# A Small Binder on a PadR-Family Regulator: Reading an Interface One Mutation at a Time

The target was a PadR family transcriptional regulator from Archaea, or possibly one domain of it. PadR proteins are typically DNA-binding regulators built on a winged-helix fold.

Target sequence: MPIERLKKKTREELLWPYLLKLLLIEPAYAYELRKKVNENFGWKPPLTTSYTVLYRLERKEYITGTWEKEKGRPRKYYQITDKGEDLLKEGRSYFKDLQEKLFEDLDQLI

The binder was a minibinder of 93 residues.

Starting binder sequence: NELKEEFEELAQILVDVAEEIDAGAKSKKVKSKSGIEYEFIAEDLSDLAMFLVYDAEDALSEEDYKDFMKDLEDLVAASDSPKLKKILKKIKQ

Co-folded model of the target and the binder:
Amino acid sequence: MPIERLKKKTREELLWPYLLKLLLIEPAYAYELRKKVNENFGWKPPLTTSYTVLYRLERKEYITGTWEKEKGRPRKYYQITDKGEDLLKEGRSYFKDLQEKLFEDLDQLI
Amino acid sequence: NELKEEFEELAQILVDVAEEIDAGAKSKKVKSKSGIEYEFIAEDLSDLAMFLVYDAEDALSEEDYKDFMKDLEDLVAASDSPKLKKILKKIKQ
Repeated sequence: MPIERLKKKTREELLWPYLLKLLLIEPAYAYELRKKVNENFGWKPPLTTSYTVLYRLERKEYITGTWEKEKGRPRKYYQITDKGEDLLKEGRSYFKDLQEKLFEDLDQLI
Repeated sequence: NELKEEFEELAQILVDVAEEIDAGAKSKKVKSKSGIEYEFIAEDLSDLAMFLVYDAEDALSEEDYKDFMKDLEDLVAASDSPKLKKILKKIKQ
């Protein structure tokens, strides 16, 4: 079904805006992020996808990750960078333009 | 069990990457199930190994974590990567 494929394409396959948004709200440990996506957006990303997207975001310097002790145990702690904020703004601009072109005049045409 | 299977998948990725790097590769490209491609270098091995050991402990039940850790240790022991064996030994003490 086309709508179910759209949801898949804009969730799991488009995870980075969700992660950047959460990290813009506040820095977070890696283990918290899957739960925060579920709590804030209503879907739970697979672990392997979450790790690989975080890895790629860090490698491209959209986020920084450091190993810090929490409750006596090392945990990976992430913060968004200025570059990551700019990427999220670009994503917003793209989706705003797409929404406007595809849907803004829909009710006028149907 | 689905989450444990995801950690097992990452563990296999760790071993595969480590073996190719130890064999002389500068990096290894991996593609996630969602189609996202990323490239590991030698400096990433410690990071992924630490993630597997520490984040799995939080994410999995005590029983599943013990089982996963045994599987990880067996995978690393059977690997052709002296570097990865040294990394895992350091993480465990």

Every structure and every outcome below was computed, not measured, so experiments might show different effects on binding.

In its modelled pose, the starting design met the target with two helices and a strand. On the first helix, Leu3, Glu6, Phe7, Glu9 and Leu10 gathered around the target's Leu47 and Thr48, with Leu10 also reaching the target's Tyr51. On the second strand, Tyr38 and Phe40 lay against the target's Tyr55, and the backbone of Glu39 hydrogen-bonded to that same tyrosine.

The second helix covered the most varied ground. Asp44 faced the target's Tyr55 and Arg59, while Leu48 and Phe51 lay against the target's Tyr51. Asp47 and Met50 met the target's Trp67, and Tyr54 covered the target's Pro74. Near the end of the helix, Glu57 and Asp58 paired with target arginines. The surface was therefore mixed: greasy at Leu47, aromatic at Tyr51, Tyr55 and Trp67, and positively charged at Arg59, Arg73, Arg75 and Lys76.

Each mutant below was compared with the working design, meaning the best design found up to that point.

## 1. Aspartate 47 to glutamine

The first mutation changed aspartate 47, on the second helix, to glutamine. Computed binding was essentially unchanged, and the working design stayed as it was. Asp47 had hydrogen-bonded to the target's Trp67 and formed a salt bridge with the target's Lys76, but it also sat near the target's Glu58, another negative charge. Gln47 kept its place against Trp67 and hydrogen-bonded to both Trp67 and Lys76. Losing the attraction to lysine and the repulsion from glutamate together may have roughly cancelled out.

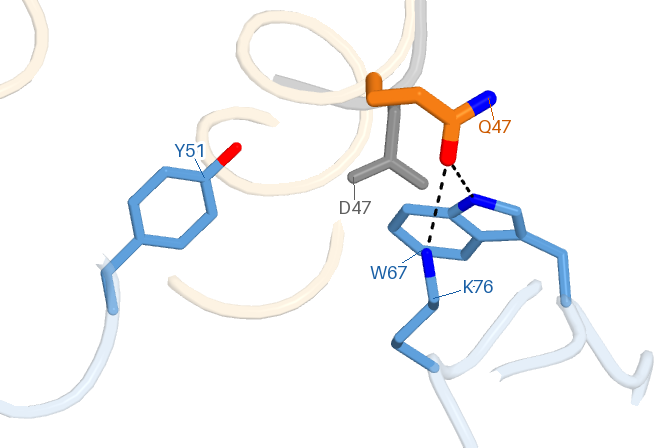
Aspartate 47 to glutamine, with the old side chain in gray, the new one in orange and the target's Tyr51, Trp67 and Lys76 in blue. Throughout, dashed lines are the polar contacts of just the one model drawn; the text counts only contacts that most of the models share.

## 2. Tyrosine 54 to glutamine

Further along the second helix, tyrosine 54 was changed to glutamine. The mutant ranked worse and was set aside. Tyr54 had rested on the target's Pro74, a pairing of aromatic ring and proline that is common at protein interfaces. The model gave no reliable placement for the mutant, so the new contacts could not be described. A likely reason for the drop was the loss of the aromatic ring, which glutamine's polar chain could not replace.

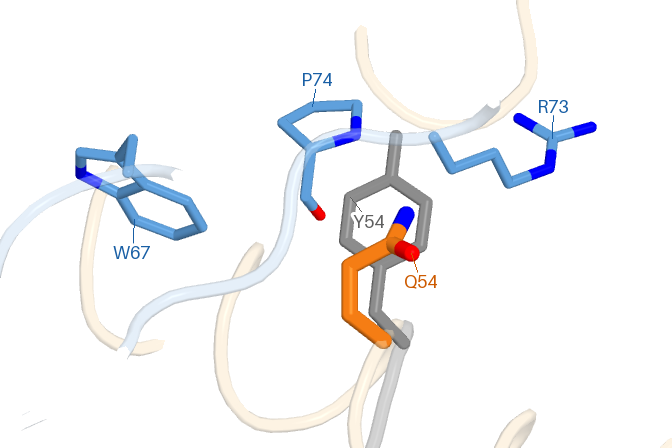
Tyrosine 54 to glutamine, shown with the target's Trp67, Arg73 and Pro74.

## 3. Aspartate 44 to glutamine

Aspartate 44, near the start of the second helix, was changed to glutamine. The calculation strongly disfavored this mutant, and the working design was kept. Asp44 had hydrogen-bonded to the target's Tyr55, lain against its ring and formed a salt bridge with the target's Arg59. With glutamine, no trustworthy pose emerged. One possible reason was size, since glutamine is longer than aspartate and may have fitted poorly in a spot that had held a short side chain.

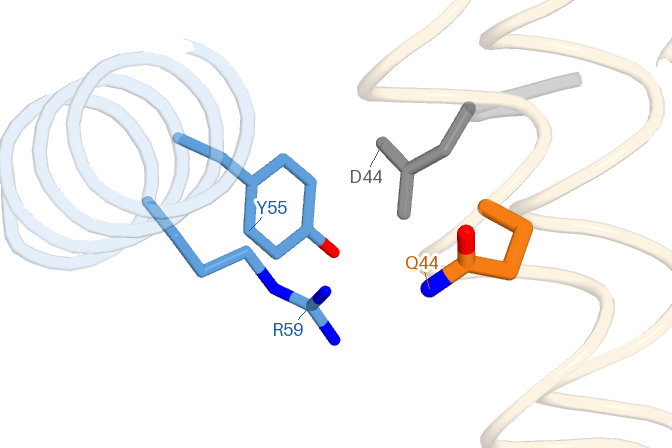
Aspartate 44 to glutamine, with the variant laid onto the earlier design's pose beside the target's Tyr55 and Arg59.

## 4. Serine 46 to leucine with aspartate 55 to asparagine

Two mutations on the second helix came together: serine 46 to leucine and aspartate 55 to asparagine. By the score, the mutant was level with the working design, which did not change. Residue 46 had no lasting contact with the target in either form. Asp55 had only grazed the target's Ala30 and Tyr31, whereas Asn55 hydrogen-bonded to the backbone of Tyr31.

Elsewhere, Glu6 gained a salt bridge with the target's Arg34 and Phe51 touched the target's Ala30, while Leu3 let go of the target's Leu47 and Ile41 of its Arg59. These gains and losses may have offset one another.

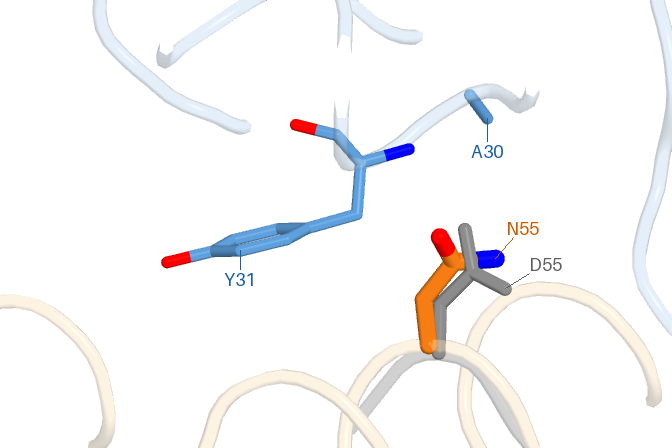
Aspartate 55 to asparagine, shown with the target's Ala30 and Tyr31.

## 5. Isoleucine 41 to threonine

Isoleucine 41, in the loop before the second helix, was changed to threonine. The mutation made no real difference to computed binding and was not carried forward. Ile41 had lain against the target's Arg59, and the smaller Thr41 made only glancing contact with it. The greasy contact was probably worth little here.

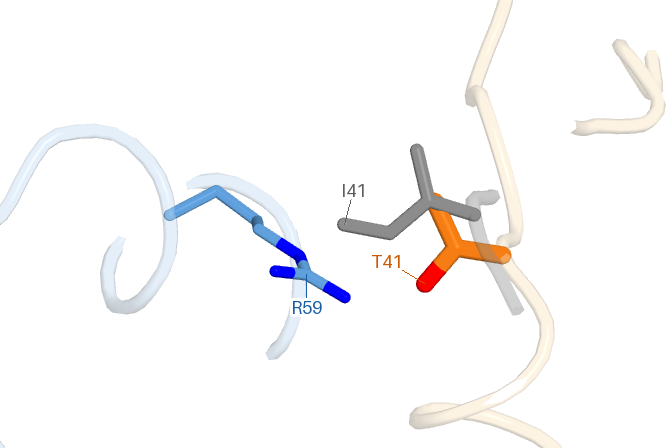
Isoleucine 41 to threonine, shown with the target's Arg59.

## 6. Serine 34 to asparagine with isoleucine 41 to aspartate

This mutant carried two loop mutations, serine 34 to asparagine and isoleucine 41 to aspartate. It too ranked about even with the working design, which was retained. Ser34 had been only loosely in touch with the target's Glu12, Glu13 and Thr49, while Asn34 hydrogen-bonded to Thr49. At position 41, contact with the target's Arg59 became a salt bridge, as expected when an acid meets an arginine. Neither new interaction brought a visible gain, and the contacts did not show why.

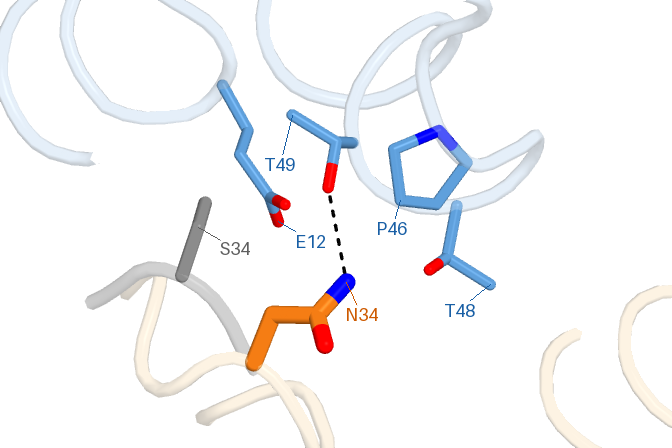
Serine 34 to asparagine, shown with the target's Glu12, Pro46, Thr48 and Thr49.

## 7. Aspartate 44 to serine

Position 44 was mutated again, this time from aspartate to serine. Computed binding went up, and the mutant became the working design. Ser44 still lay against the target's Tyr55, but the hydrogen bond to that residue and the salt bridge with Arg59 were gone. Asp47 gained a hydrogen bond to the target's Tyr51.

Serine, like glutamine, is uncharged, so the missing charge alone could not explain glutamine's poor result. Serine's small size was consistent with the idea that this spot favored a short side chain.

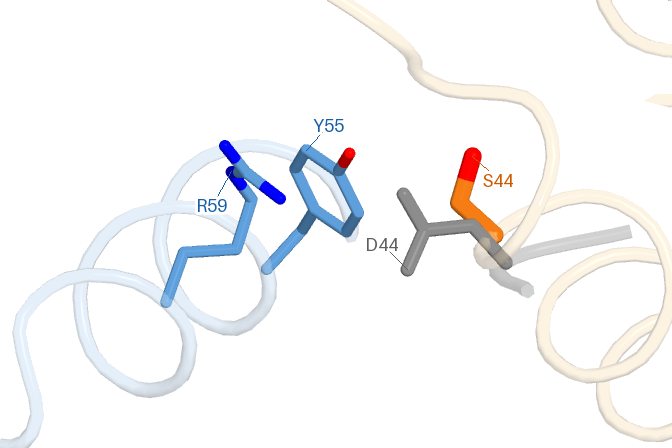
Aspartate 44 to serine, shown with the target's Tyr55 and Arg59.

## 8. Glutamate 9 to arginine with phenylalanine 40 to alanine

One mutation fell on the first helix, glutamate 9 to arginine, and one on the second strand, phenylalanine 40 to alanine. The pair was inferior by a wide margin, and neither was kept. Glu9 had touched the target's Thr48, and Phe40 had lain across the target's Tyr51, Thr52 and Tyr55. The model could not place the mutant reliably. Removing a large aromatic side chain from a patch containing two tyrosines probably hurt, but the share due to arginine 9 could not be separated.

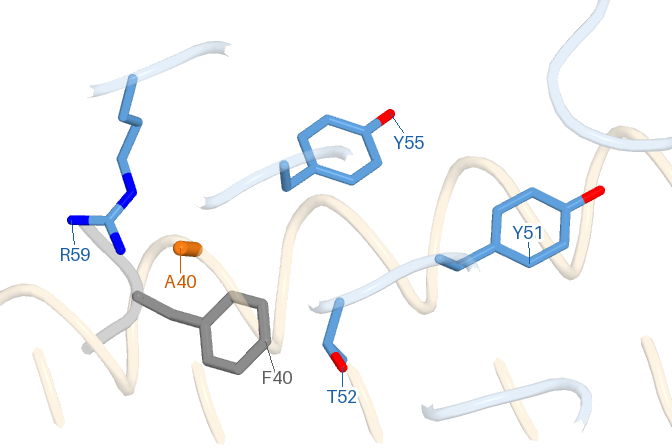
Phenylalanine 40 to alanine, shown with the target's Tyr51, Thr52, Tyr55 and Arg59.

## 9. Phenylalanine 51 to aspartate with aspartate 80 to lysine

Phenylalanine 51, on the second helix, was changed to aspartate, and aspartate 80, in a loop, to lysine. The calculation favored the mutant, and both mutations entered the working design. Phe51 had lain against the target's Leu47 and Tyr51. Asp51 gave up Leu47 but kept Tyr51 and hydrogen-bonded to the target's Tyr55. Residue 80 had no lasting target contact before or after.

Around them, Tyr38 gained a hydrogen bond to the target's Glu12, and both Tyr38 and Phe40 reached Thr48, while Glu6, Glu9 and Tyr38 each lost a contact. A polar side chain able to hydrogen-bond may have suited the tyrosine-rich spot at 51, but the two mutations were never tested apart.

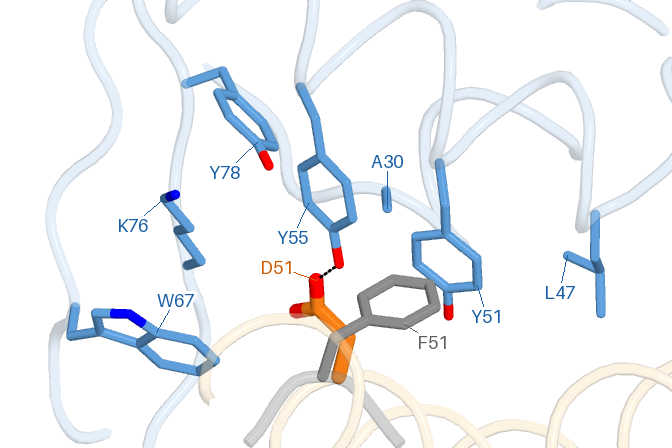
Phenylalanine 51 to aspartate, shown with the target's Ala30, Leu47, Tyr51, Tyr55, Trp67, Lys76 and Tyr78.

## 10. Serine 44 to aspartate

Serine 44 was changed to aspartate, restoring the starting residue in a binder that now carried Asp51 and Lys80. The mutant ranked far better and became the working design. Residue 44 itself explained little, because both serine and aspartate lay against the target's Tyr55.

The visible changes were elsewhere. Ser32 gained a hydrogen bond to the target's Thr49 and contacts with Thr49 and Thr52, while Ser34, Ile36 and Tyr38 lost contacts with the target's Glu12. Serine had ranked above aspartate in the earlier background, so the preference at 44 appeared to depend on the rest of the binder.

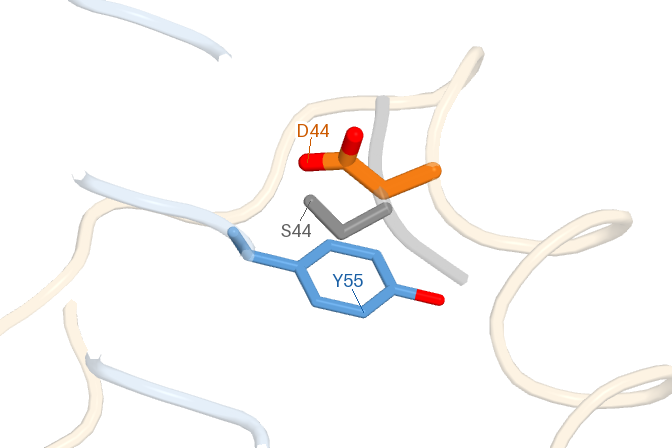
Serine 44 to aspartate, shown with the target's Tyr55.

## 11. Serine 34 to tyrosine

Serine 34 was changed to tyrosine. Computed binding went down, and the mutation was dropped. In the working design, Ser34 touched the target's Glu12 and Thr49 and hydrogen-bonded to Thr49 through both backbone and side chain. Tyr34 held no stable contact with the target. Ser32 also lost its interactions with Thr49, though Tyr38 moved in to touch Thr48 and Thr49 and to hydrogen-bond to Thr49. Tyrosine was probably too bulky for the place serine had filled.

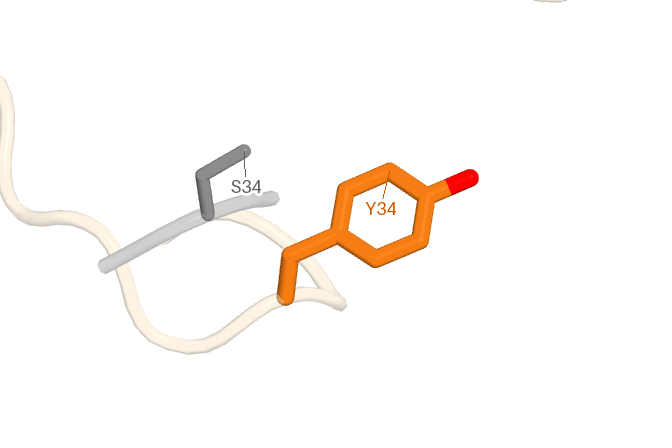
Serine 34 to tyrosine, with the old binder laid onto the new pose and no target residue close enough to be drawn.

## 12. Aspartate 51 to histidine

Aspartate 51 was changed to histidine. The mutant scored on a par with the working design, which remained in place. Asp51 had touched the target's Tyr51 and Trp67 and hydrogen-bonded to its Tyr55. His51 kept the first two contacts, added Lys76 and Tyr78, and exchanged the hydrogen bond to Tyr55 for one to Tyr78. Both side chains are polar and can hydrogen-bond to tyrosine, which may be why the spot accepted either.

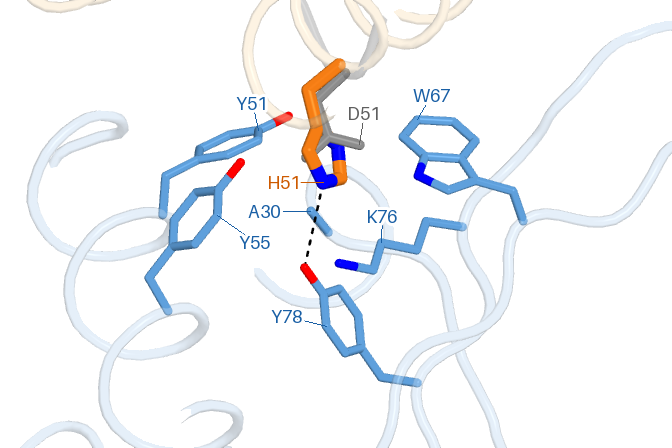
Aspartate 51 to histidine, shown with the target's Ala30, Tyr51, Tyr55, Trp67, Lys76 and Tyr78.

## 13. Isoleucine 41 to methionine with aspartate 47 to tyrosine

Isoleucine 41 was changed to methionine and, on the second helix, aspartate 47 to tyrosine. Together they were predicted to impair binding severely, and the working design was left alone. Met41 had little contact with the target's Arg59. Asp47 had touched the target's Tyr55, Trp67 and Lys76, with a hydrogen bond to Trp67 and a salt bridge to Lys76, whereas Tyr47 kept only contact with Trp67. Tyrosine carries no charge to pair with lysine, and its bulk may also have been a problem, though the effect of methionine 41 was not isolated.

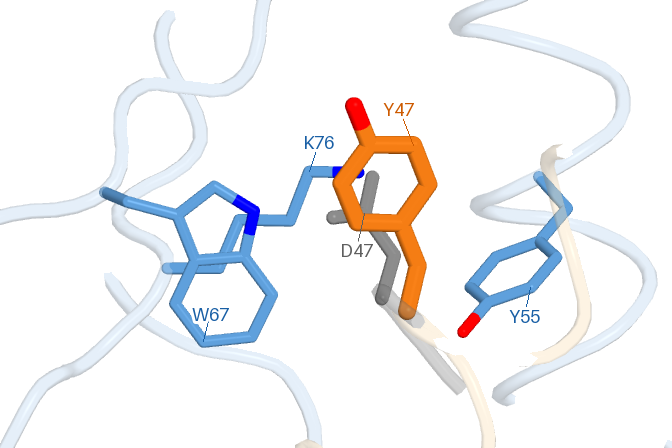
Aspartate 47 to tyrosine, shown with the target's Tyr55, Trp67 and Lys76.

## 14. Aspartate 58 to serine

Near the end of the second helix, aspartate 58 was changed to serine. The mutant was inferior by the score and went no further. In the working design, Asp58 hydrogen-bonded to the target's Tyr29, while Ser58 hydrogen-bonded to its Arg75 instead. Asp51 also lost contact with Trp67, and the backbone of Glu37 lost its hydrogen bond to Arg56. Removing a negative charge close to the target's arginines may have cost more than the new hydrogen bond returned.

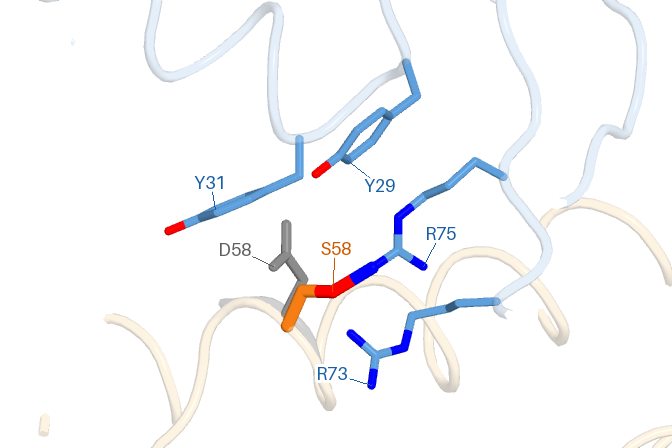
Aspartate 58 to serine, shown with the target's Tyr29, Tyr31, Arg73 and Arg75.

## 15. Glutamate 6 to aspartate with glutamate 37 to glutamine

Two acids were altered: glutamate 6 to aspartate on the first helix and glutamate 37 to glutamine on the second strand. The double mutant ranked worse, so both glutamates stayed. Glu6 had formed a salt bridge with the target's Arg34 and hydrogen-bonded to the backbone of its Leu47, but Asp6 only lay against Leu47. The shorter acid may not have reached as far. Residue 37 also lost its backbone hydrogen bond to the target's Arg56, and the two effects could not be told apart.

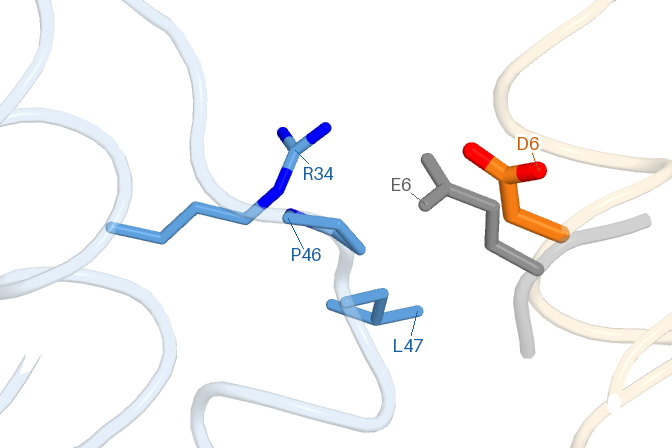
Glutamate 6 to aspartate, shown with the target's Arg34, Pro46 and Leu47.

## 16. Alanine 59 to leucine

Alanine 59, close behind Asp58 on the second helix, was changed to leucine. This was strongly disfavored by the calculation, and alanine was kept. Ala59 had sat snugly against the target's Tyr31, but the larger Leu59 had only marginal contact with it. Leu3 also left Tyr31 for Leu47, and Ser32 lost its hydrogen bond to Thr49. The extra bulk probably disturbed a close fit.

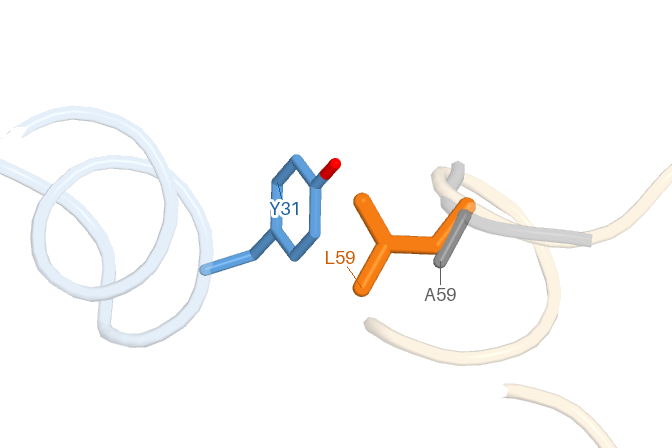
Alanine 59 to leucine, shown with the target's Tyr31.

## 17. Aspartate 47 to glutamine, in the new background

Aspartate 47 to glutamine was tried again, now in the improved binder. Once more, computed binding hardly moved, and aspartate stayed. Gln47 still lay against the target's Tyr55, Trp67 and Lys76, and it hydrogen-bonded to Lys76 and Tyr78 in place of the salt bridge. As before, the lost attraction to lysine may have been balanced by relief from the nearby Glu58.

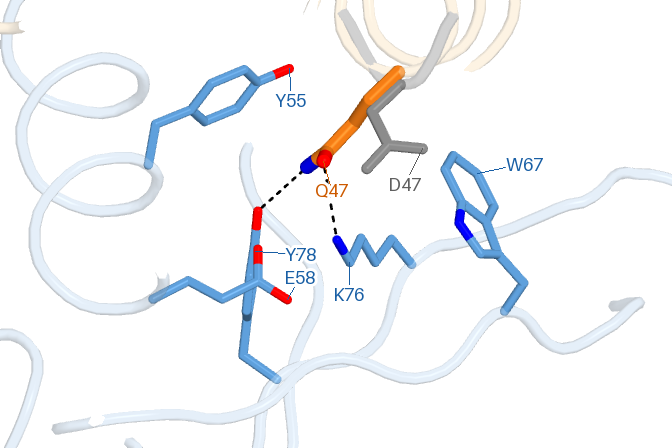
Aspartate 47 to glutamine in the later binder, shown with the target's Tyr55, Glu58, Trp67, Lys76 and Tyr78.

## 18. Tyrosine 54 to glutamate

Tyrosine 54 was changed to glutamate. The mutant ranked far worse, and tyrosine remained. Tyr54 had again covered the target's Pro74, and no dependable pose was found for the mutant. Like glutamine, glutamate lacks an aromatic ring to set against proline, and its charge evidently did not make up for that, even with target arginines nearby.

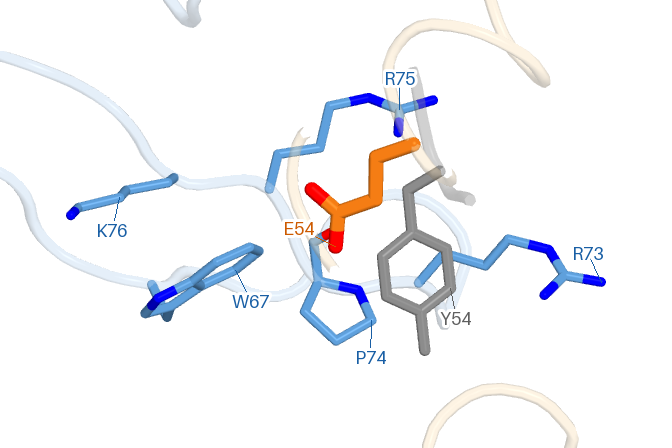
Tyrosine 54 to glutamate, with the variant laid onto the earlier design's pose beside the target's Trp67, Arg73, Pro74, Arg75 and Lys76.

## The final design

The overall best was the mutant from the tenth trial, predicted to bind far better than the starting design. Because position 44 had returned to aspartate, it differed from the start at only two places: Asp51 and Lys80.

Final binder sequence: NELKEEFEELAQILVDVAEEIDAGAKSKKVKSKSGIEYEFIAEDLSDLAMDLVYDAEDALSEEDYKDFMKDLEDLVAASKSPKLKKILKKIKQ

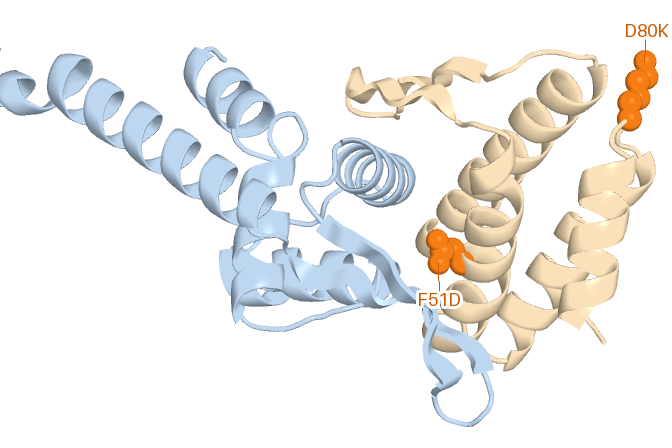
The whole final complex, with the target in pale blue, the binder in pale orange and the side chains that differ from the start as orange spheres.

## What this target wants from a binder

The predictions favored a binder that matched each part of this mixed surface with its own chemistry. Over the target's Pro74, position 54 called for an aromatic side chain, as both polar replacements for tyrosine ranked lower. Phe40 probably played a similar role beside Tyr55, though it was tested only alongside another mutation.

Near Tyr51 and Tyr55, position 51 accepted aspartate or histidine, and the change from phenylalanine came with a gain that Lys80 may have shared. Position 44 favored a short side chain, with the choice between serine and aspartate depending on the background. Position 47, facing Trp67 and Lys76, took aspartate or glutamine equally well, while tyrosine there looked risky.

An acid at position 58 was favored near the target's arginines, and Glu6 appeared useful opposite Arg34, though that was not shown in isolation. Small residues were preferred where the fit was close: alanine at 59 against Tyr31, and serine rather than tyrosine at 34 beside Thr49. Position 41, at Arg59, was forgiving.

The main things to avoid were bulk in these tight spots and the loss of the aromatic ring over Pro74. A new hydrogen bond or salt bridge was no guarantee of a better prediction.